Biochemist: The target is a fungal DUF866 domain-containing protein, with this sequence: MVRLKLSIKAELENVTNLIPASDDFEYFFQVKCTSCNEVHPKLVSLNRKDEYEVSGGKNAKANFVWRCGLCKRESSAKFDTSVPVKAYTSANEQLQPLLVVECRGLEFTGFDPKGIWKCEGAESGTVFDEVDLSEGEWNDYDDKSALPVGVSKIECEWSRA

The starting minibinder is: NNMSGEEYEEYLENEKRKRFYIRVILHILDHILGGRYDKARVRRFLEGLNYAQVKPILKIALVILRAYLRATAQ

Co-folded model of the target and the binder:
Amino acid sequence: MVRLKLSIKAELENVTNLIPASDDFEYFFQVKCTSCNEVHPKLVSLNRKDEYEVSGGKNAKANFVWRCGLCKRESSAKFDTSVPVKAYTSANEQLQPLLVVECRGLEFTGFDPKGIWKCEGAESGTVFDEVDLSEGEWNDYDDKSALPVGVSKIECEWSRA
Amino acid sequence: NNMSGEEYEEYLENEKRKRFYIRVILHILDHILGGRYDKARVRRFLEGLNYAQVKPILKIALVILRAYLRATAQ
């Protein structure tokens, strides 16, 4: 069992506190089996609220249960809910932790930030709660501050927590 | 002339993105020009374009807005 940390960074224009818009946000990850090093050809999706039974007969639950197509080993992942999802700020232009996942038999190697995010005007507090990053960027106009706002160049990194 | 379910879902998503881009373009024009343009005519023109045509127009509008703000900040 390994704890993996997903970190993100992005270029923020006149916004801050970028975070998935809801607790039922669907995360899309690239997954690899640690037994045979097979990278699954499709992104998998995880939701912090969905739970599935894990083999082993002790009421074990996970947010993702997966069987490797080559070695047939069952693997699982569970969000570490003691670590809340963190909002990204533009401080130091560095990767910042977003979330932590406990992994058994698999590791995550990528993240596609599609889905609906939210953020707010950095000085205005104007709420933007329909931020779609599916094409790698989002742009809008902040009526309160009279400034352009945007999110671009989103990057991610998985690392040991 | 039938569109697959996946093609239709992508079309609907792109139409939603187009409407969003048009809103942002018009906000930018309102800021730079105020009432010194025919907003209804510009909206109709943009609505007649497809998503791929509107997207670069938004990019240009943002470049212009950023240049405008730099020029007026001095």

Structural biologist: All the structures and effects we discuss are computed predictions, with no experimental confirmation.

Biochemist: Say we engineer His31→Trp into the binder. Gain, loss, or no real change in predicted binding?

Structural biologist: A large loss. His31, on the binder's first helix, lies against the target's Tyr141 and hydrogen-bonds to it. With tryptophan, the binder has no reliable placement on the target. The larger ring may be unable to reproduce that fit.

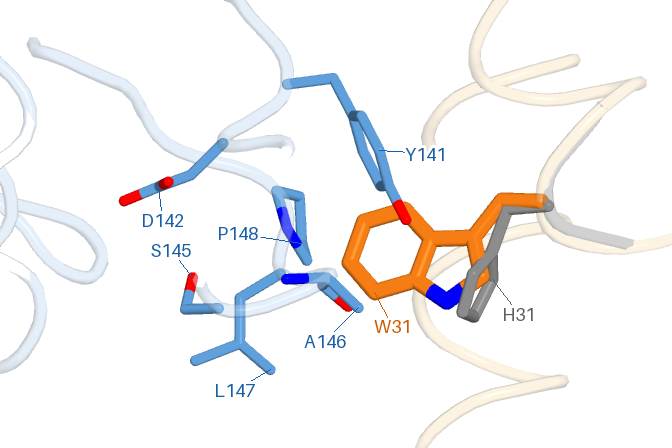
His31→Trp overlaid on the earlier pose near target Tyr141, Ala146 and Pro148, with the old side chain gray, the new one orange and target residues blue. The close-ups each come from a single predicted structure, whose polar contacts are dashed; the description keeps to bonds found in a majority of the models.

Biochemist: Describe the predicted binding consequence of Lys55→His.

Structural biologist: Decline, and a steep one. Lys55, on the binder's third helix, forms a salt bridge with the target's Glu135, while the mutant's docking is uncertain. Histidine is shorter and mostly uncharged, so it is probably a poor partner for that carboxylate.

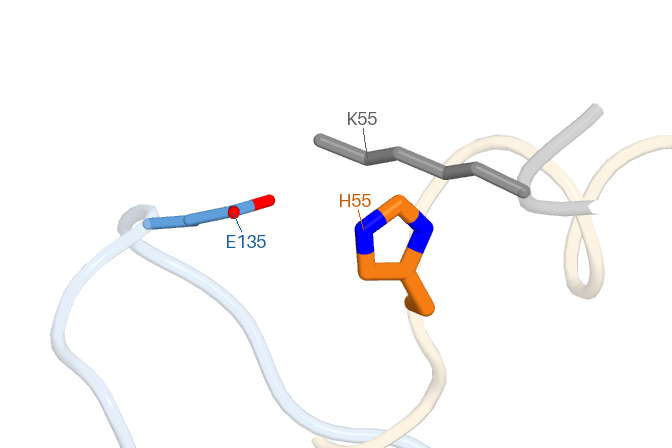
Lys55→His overlaid on the earlier pose, with target Glu135.

Biochemist: Would Tyr51→Leu be expected to bind any differently from the best design so far?

Structural biologist: Yes, far more weakly in the prediction. Tyr51, also on helix 3, hydrogen-bonds to the same target Glu135. Leucine has no hydroxyl to offer the acid, which may be why no convincing complex emerges.

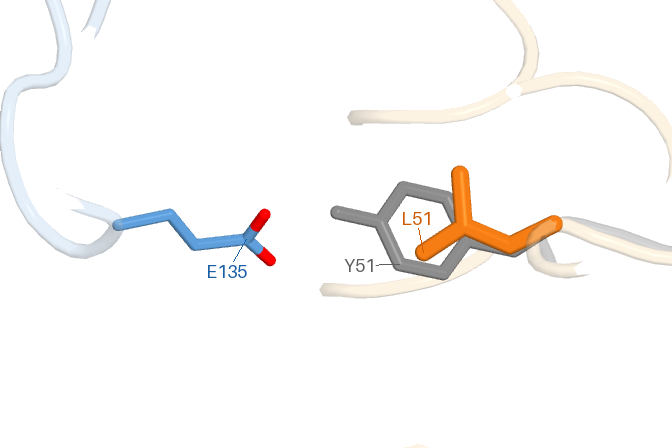
Tyr51→Leu superimposed on the earlier pose, with target Glu135.

Biochemist: Is Arg17→Glu a predicted improvement over the best design so far?

Structural biologist: No, it's a big step backward. Arg17 on helix 1 makes salt bridges with the target's Asp132 and Glu135. Reversing its charge likely sets up repulsion with this acidic loop, and the mutant cannot be placed with any confidence.

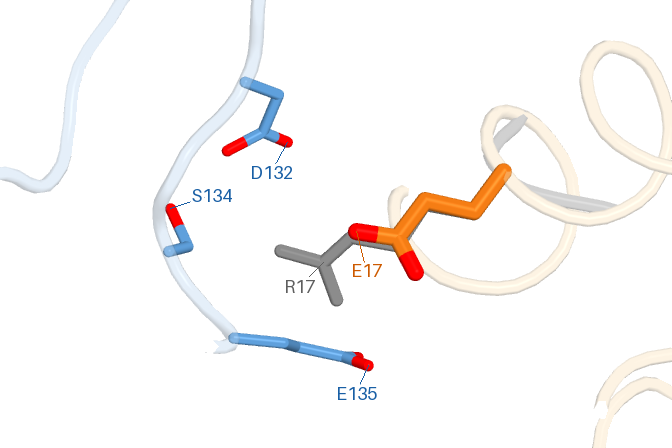
Arg17→Glu overlaid on the earlier pose, with target Asp132, Ser134 and Glu135.

Biochemist: Say we put in Lys55→Ser. Gain, loss, or no real change in modelled binding?

Structural biologist: A large loss, with no dependable binding mode. Serine has neither the charge nor the reach for lysine's salt bridge to target Glu135. Together with the histidine result, that suggests the starting design relies on a long, positive side chain here.

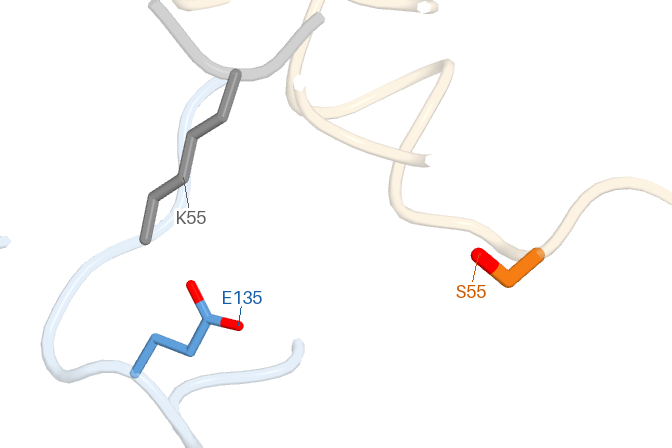
Lys55→Ser superimposed on the earlier pose, with target Glu135.

Biochemist: What is the computed effect of His31→Ile on binding?

Structural biologist: Decline, by a wide margin, and the binder's position becomes uncertain. Isoleucine's branched side chain cannot hydrogen-bond to target Tyr141 or offer it a flat ring. Since tryptophan also fares badly, histidine's mix of size, shape and polarity seems to matter. The starting sequence remains the best design so far.

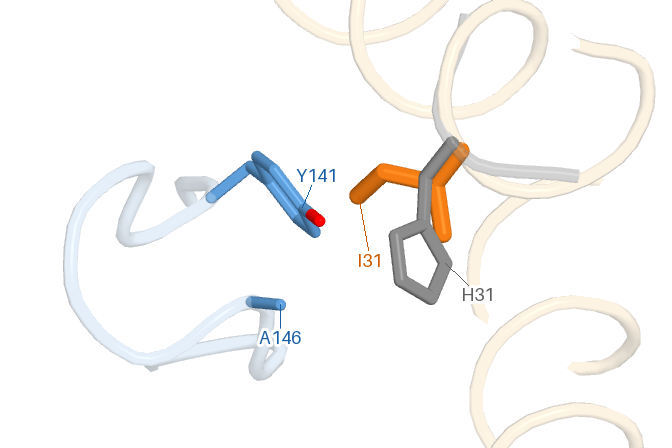
His31→Ile overlaid on the earlier pose, with target Tyr141 and Ala146.

Biochemist: Would Glu9→Tyr change how the binder is predicted to hold the target?

Structural biologist: Yes, it is predicted to bind far more strongly. Yet neither residue at this helix 1 position makes a consistent contact with the target. Elsewhere, binder His31 gains packing against target Ala146, and binder Tyr51 against target Glu135, while binder Arg17 loses its salt bridge to that glutamate. Removing a negative charge might help against an acidic surface, but direct contacts don't explain the gain. Tyr9 is carried forward.

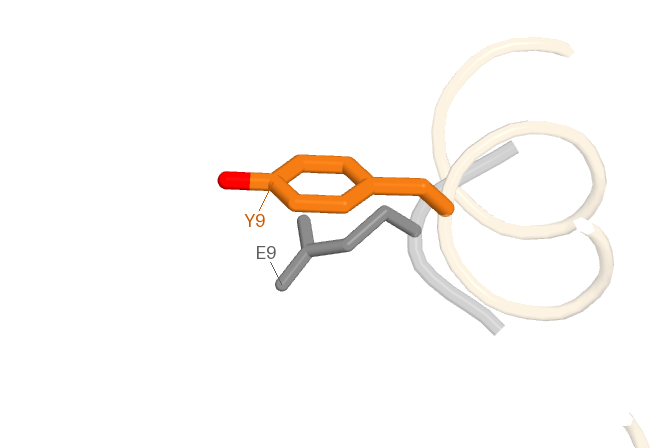
Glu9→Tyr, with no target residue near enough to be drawn.

Biochemist: Is adding Tyr21→His an improvement in predicted binding?

Structural biologist: Yes, an improvement. Tyr21 on helix 1 only grazes target Glu135, and histidine has no persistent target contact. Its neighbors do gain: Arg17 hydrogen-bonds to target Ser134, and Phe20 rests against target Asn139. The smaller ring may let the helix settle differently. His21 is kept along with Tyr9.

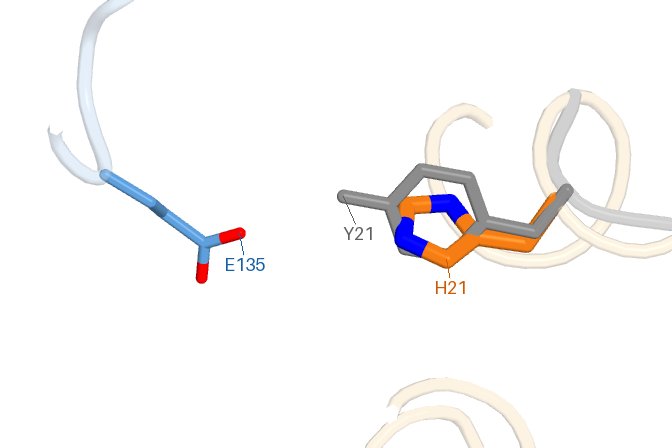
Tyr21→His, shown with target Glu135.

Biochemist: Say we engineer His27→Lys into that design. Gain, loss, or no real change?

Structural biologist: A predicted gain. His27 on helix 1 leans on target Tyr141 and hydrogen-bonds to target Asp143. Lysine lies against both and forms a salt bridge with the aspartate. That charge pairing plausibly outweighs what disappears elsewhere: binder Arg17's hydrogen bond to target Ser134 and binder Arg23's salt bridge to target Asp140. Lys27 joins Tyr9 and His21 in the best design so far.

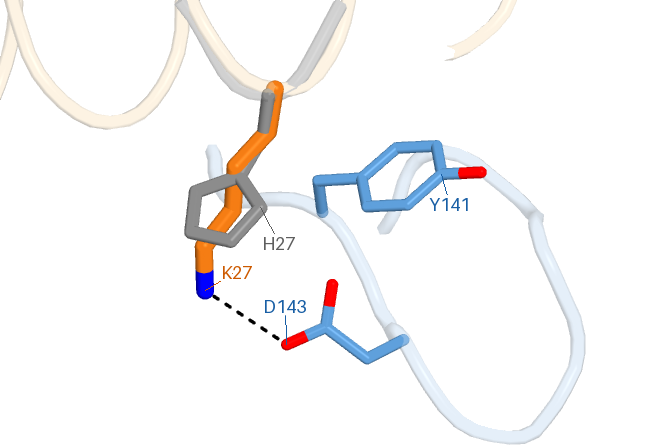
His27→Lys, shown with target Tyr141 and Asp143.

Biochemist: Give me a verdict on the predicted binding consequence of Arg17→Asn.

Structural biologist: None, essentially. Arg17 now pairs with target Asp132 and lies against target Glu135, whereas asparagine only brushes them. Binder Lys55 also loses its salt bridge to Glu135, so this design apparently can spare that pairing too. With no advantage to the mutation, Arg17 stays.

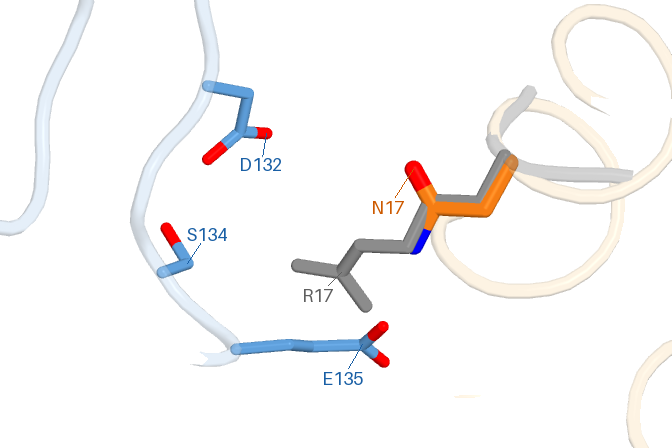
Arg17→Asn, shown with target Asp132, Ser134 and Glu135.

Biochemist: Would Phe20→Lys be expected to bind any differently from the best design so far?

Structural biologist: No, essentially no differently. Phe20 on helix 1 covers Trp138, Asn139 and Asp140 along a target strand. Lysine gives up that packing and forms a salt bridge with target Glu130. One kind of contact seems to compensate for the other, and Phe20 is retained.

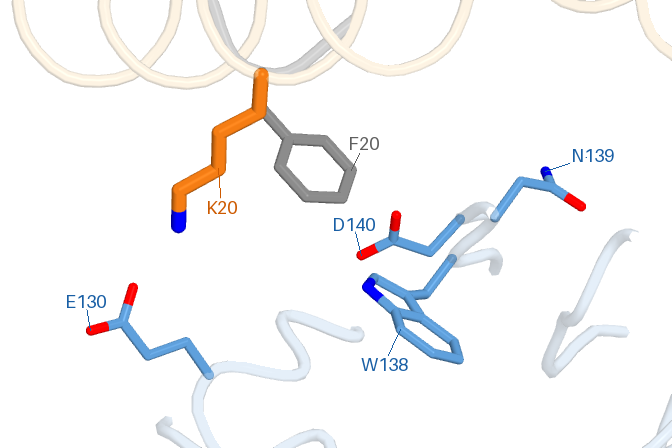
Phe20→Lys, shown with target Glu130, Trp138, Asn139 and Asp140.

Biochemist: Is the Leu65→Phe mutant a predicted improvement?

Structural biologist: No, it's on par. Leu65 on helix 3 nestles against the rings of target Tyr141 and Pro148, and phenylalanine touches the same residues. Either hydrophobic side chain appears to suit this patch, so the extra bulk brings no evident benefit and leucine stays.

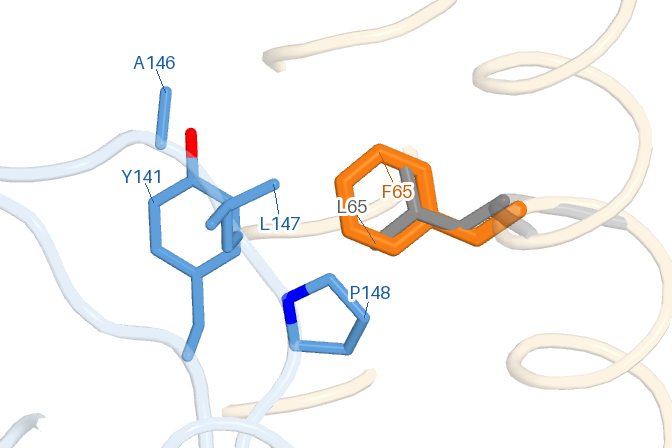
Leu65→Phe, shown with target Tyr141, Ala146, Leu147 and Pro148.

Biochemist: Suppose we introduce Arg17→Gln. Gain, loss, or no real change in computed binding?

Structural biologist: No real change. Glutamine replaces the salt bridge to target Asp132 with a hydrogen bond and gives up the packing against target Glu135. A neutral polar group seems adequate beside this loop, though the mutation isn't adopted.

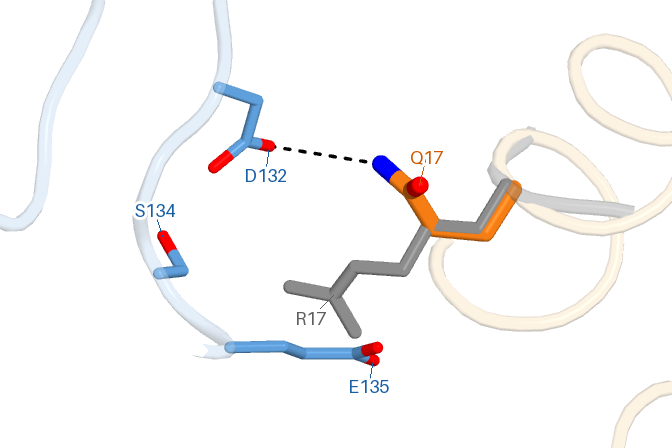
Arg17→Gln, shown with target Asp132, Ser134 and Glu135.

Biochemist: Describe the predicted effect of Lys59→Tyr.

Structural biologist: Negligible. Lys59 on helix 3 forms a salt bridge with target Glu137, and tyrosine finds no lasting contact. Meanwhile, binder Arg17 regains its hydrogen bond to target Ser134. Either that compensates or the bridge contributes little, as is common for ion pairs exposed to water. Lys59 remains.

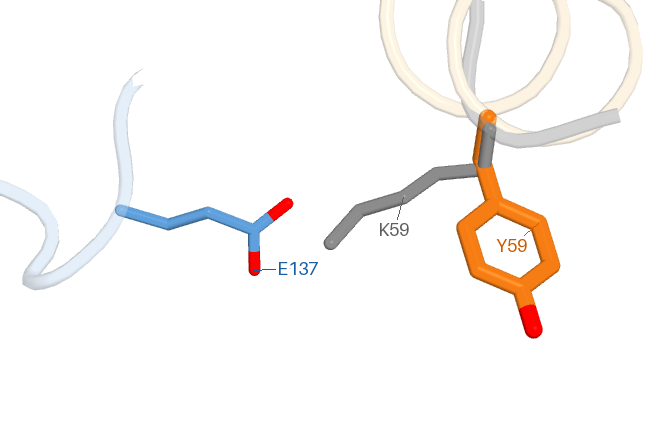
Lys59→Tyr, shown with target Glu137.

Biochemist: Would Phe20→His leave modelled binding any different?

Structural biologist: No, about the same. Histidine keeps the contact with target Asp140 and trades the packing against target Trp138 and Asn139 for a hydrogen bond to the Asn139 backbone. The strand seems to accept a polar ring as readily as a nonpolar one. The best design so far is unchanged.

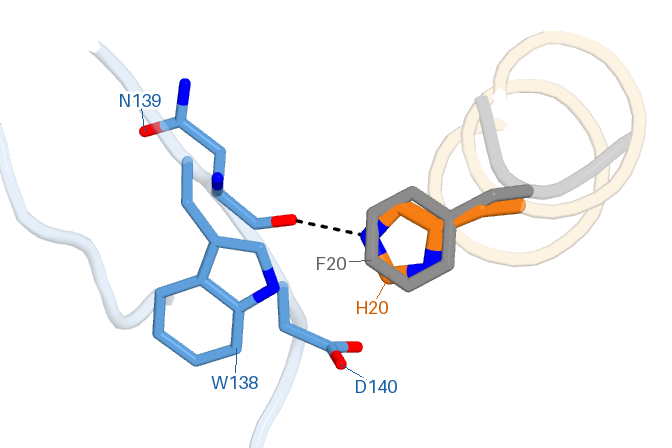
Phe20→His, shown with target Trp138, Asn139 and Asp140.

Biochemist: Is Leu65→Met an improvement over the best design so far?

Structural biologist: No, it's predicted to be level, and it isn't kept. Methionine still rests on target Pro148 but loses target Tyr141. Leucine, phenylalanine and methionine all give the proline a hydrophobic partner, which may be all this position needs.

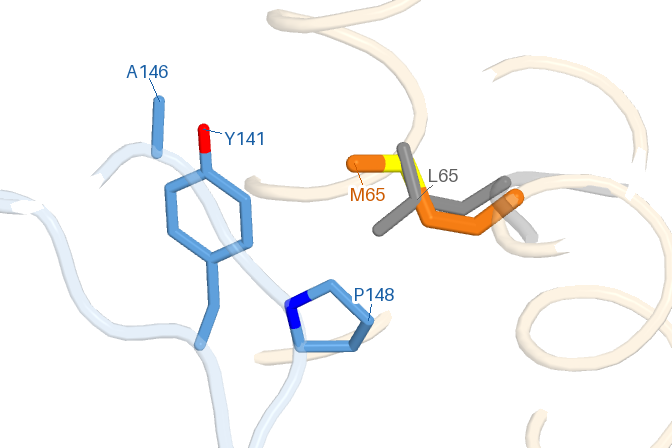
Leu65→Met, shown with target Tyr141, Ala146 and Pro148.

Biochemist: Say we build in Leu69→Tyr. Gain, loss, or no real change in predicted binding?

Structural biologist: A loss. Leu69 on helix 3 sits against target Pro148, whereas tyrosine meets target Leu147 instead. Binder Phe20 loses its packing with target Asn139, and binder His31 with target Ala146, although binder Arg17 picks up the hydrogen bond to target Ser134. The bigger ring may nudge the binder out of its fit. Leucine stays.

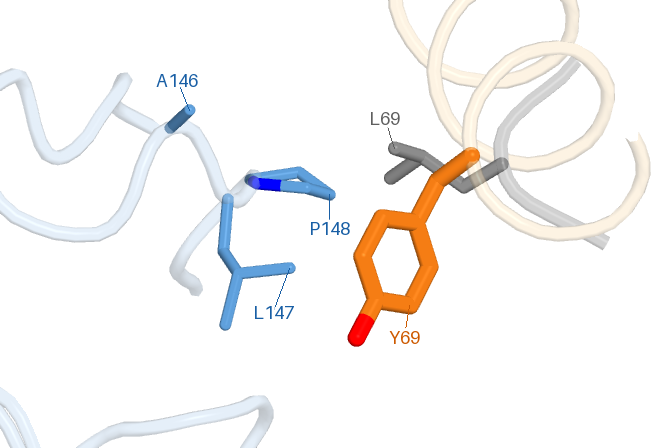
Leu69→Tyr, shown with target Ala146, Leu147 and Pro148.

Biochemist: A verdict on the expected binding consequence of Arg17→Lys?

Structural biologist: None to speak of. Lysine still lies against target Glu135 and makes its salt bridge there instead of with target Asp132. The acidic loop seems to offer alternative partners for a positive charge. Arg17 is retained.

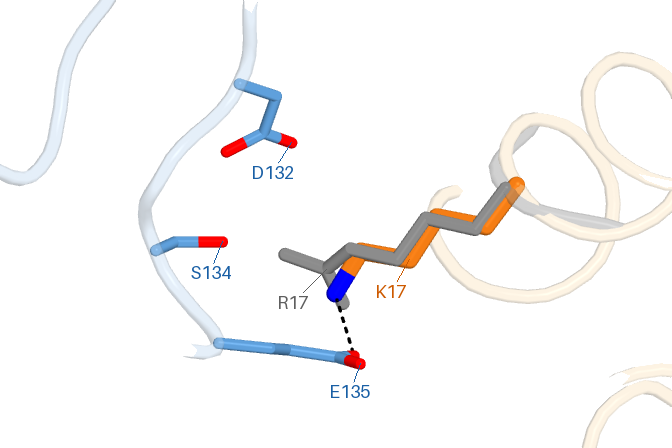
Arg17→Lys, shown with target Asp132, Ser134 and Glu135.

Biochemist: Would Leu69→Phe be predicted to bind any differently from the best design so far?

Structural biologist: Yes, more weakly in the model. Like tyrosine, phenylalanine swaps target Pro148 for Leu147, and binder Phe20 and His31 again lose their packing with target Asn139 and Ala146. Binder Lys27 also moves its salt bridge from target Asp143 to Asp140, and binder Ile28 comes against target Tyr141. Since both aromatic residues do worse, the likely problem is the ring's bulk and shape rather than tyrosine's hydroxyl. The mutation is dropped.

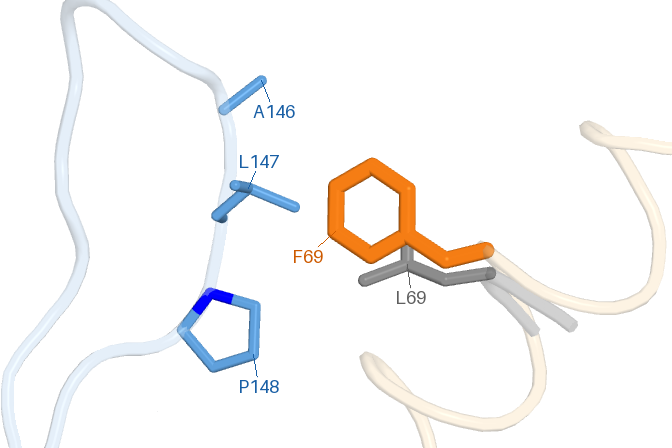
Leu69→Phe, shown with target Ala146, Leu147 and Pro148.

Biochemist: Which design comes out best overall?

Structural biologist: The Glu9→Tyr/Tyr21→His/His27→Lys mutant. It is predicted to bind far better than the starting design, and its interface is modelled with confidence. Its sequence is: NNMSGEEYYEYLENEKRKRFHIRVILKILDHILGGRYDKARVRRFLEGLNYAQVKPILKIALVILRAYLRATAQ

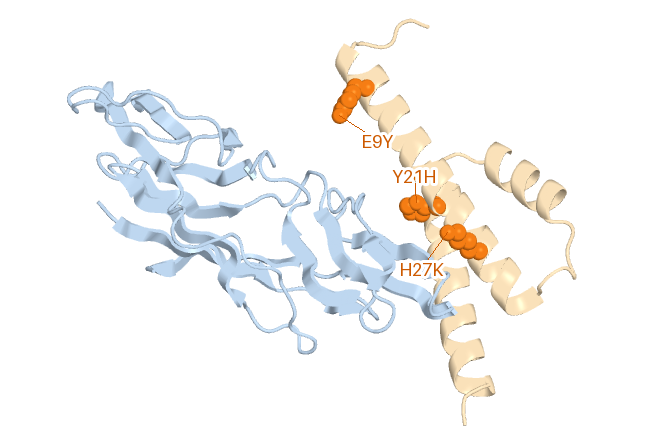
The whole final complex, with the target pale blue, the binder pale orange and the Glu9→Tyr/Tyr21→His/His27→Lys side chains as orange spheres.

Biochemist: So what does this target want from a binder?

Structural biologist: The predictions favor positive and polar side chains on helices 1 and 3 facing the target's acids, with hydrophobic packing around its Tyr141 and Pro148. They prefer lysine at binder position 27 to pair with target Asp143, histidine at 31 to fit and hydrogen-bond to target Tyr141, and leucine at 69 against target Pro148. For target Glu135 they favor tyrosine at binder position 51 and lysine at 55. The evidence for 31, 51 and 55 comes from the starting design, which may be more fragile than the final one. Tyr9 and His21 in the binder are favored too, apparently for indirect reasons.

Other binder positions are more forgiving in the improved design. Position 17 accepts positive or neutral polar residues, 20 takes phenylalanine, histidine or lysine, 59 tolerates tyrosine, and 65 takes leucine, phenylalanine or methionine. Binder Val24, Leu62 and Arg66 contact target Asp140, Asn139 and Glu13 respectively, but no mutant probes their importance.

The predictions argue against a negative charge at binder position 17, tryptophan or isoleucine at 31, leucine at 51, shorter and largely uncharged residues at 55, and aromatic rings at 69.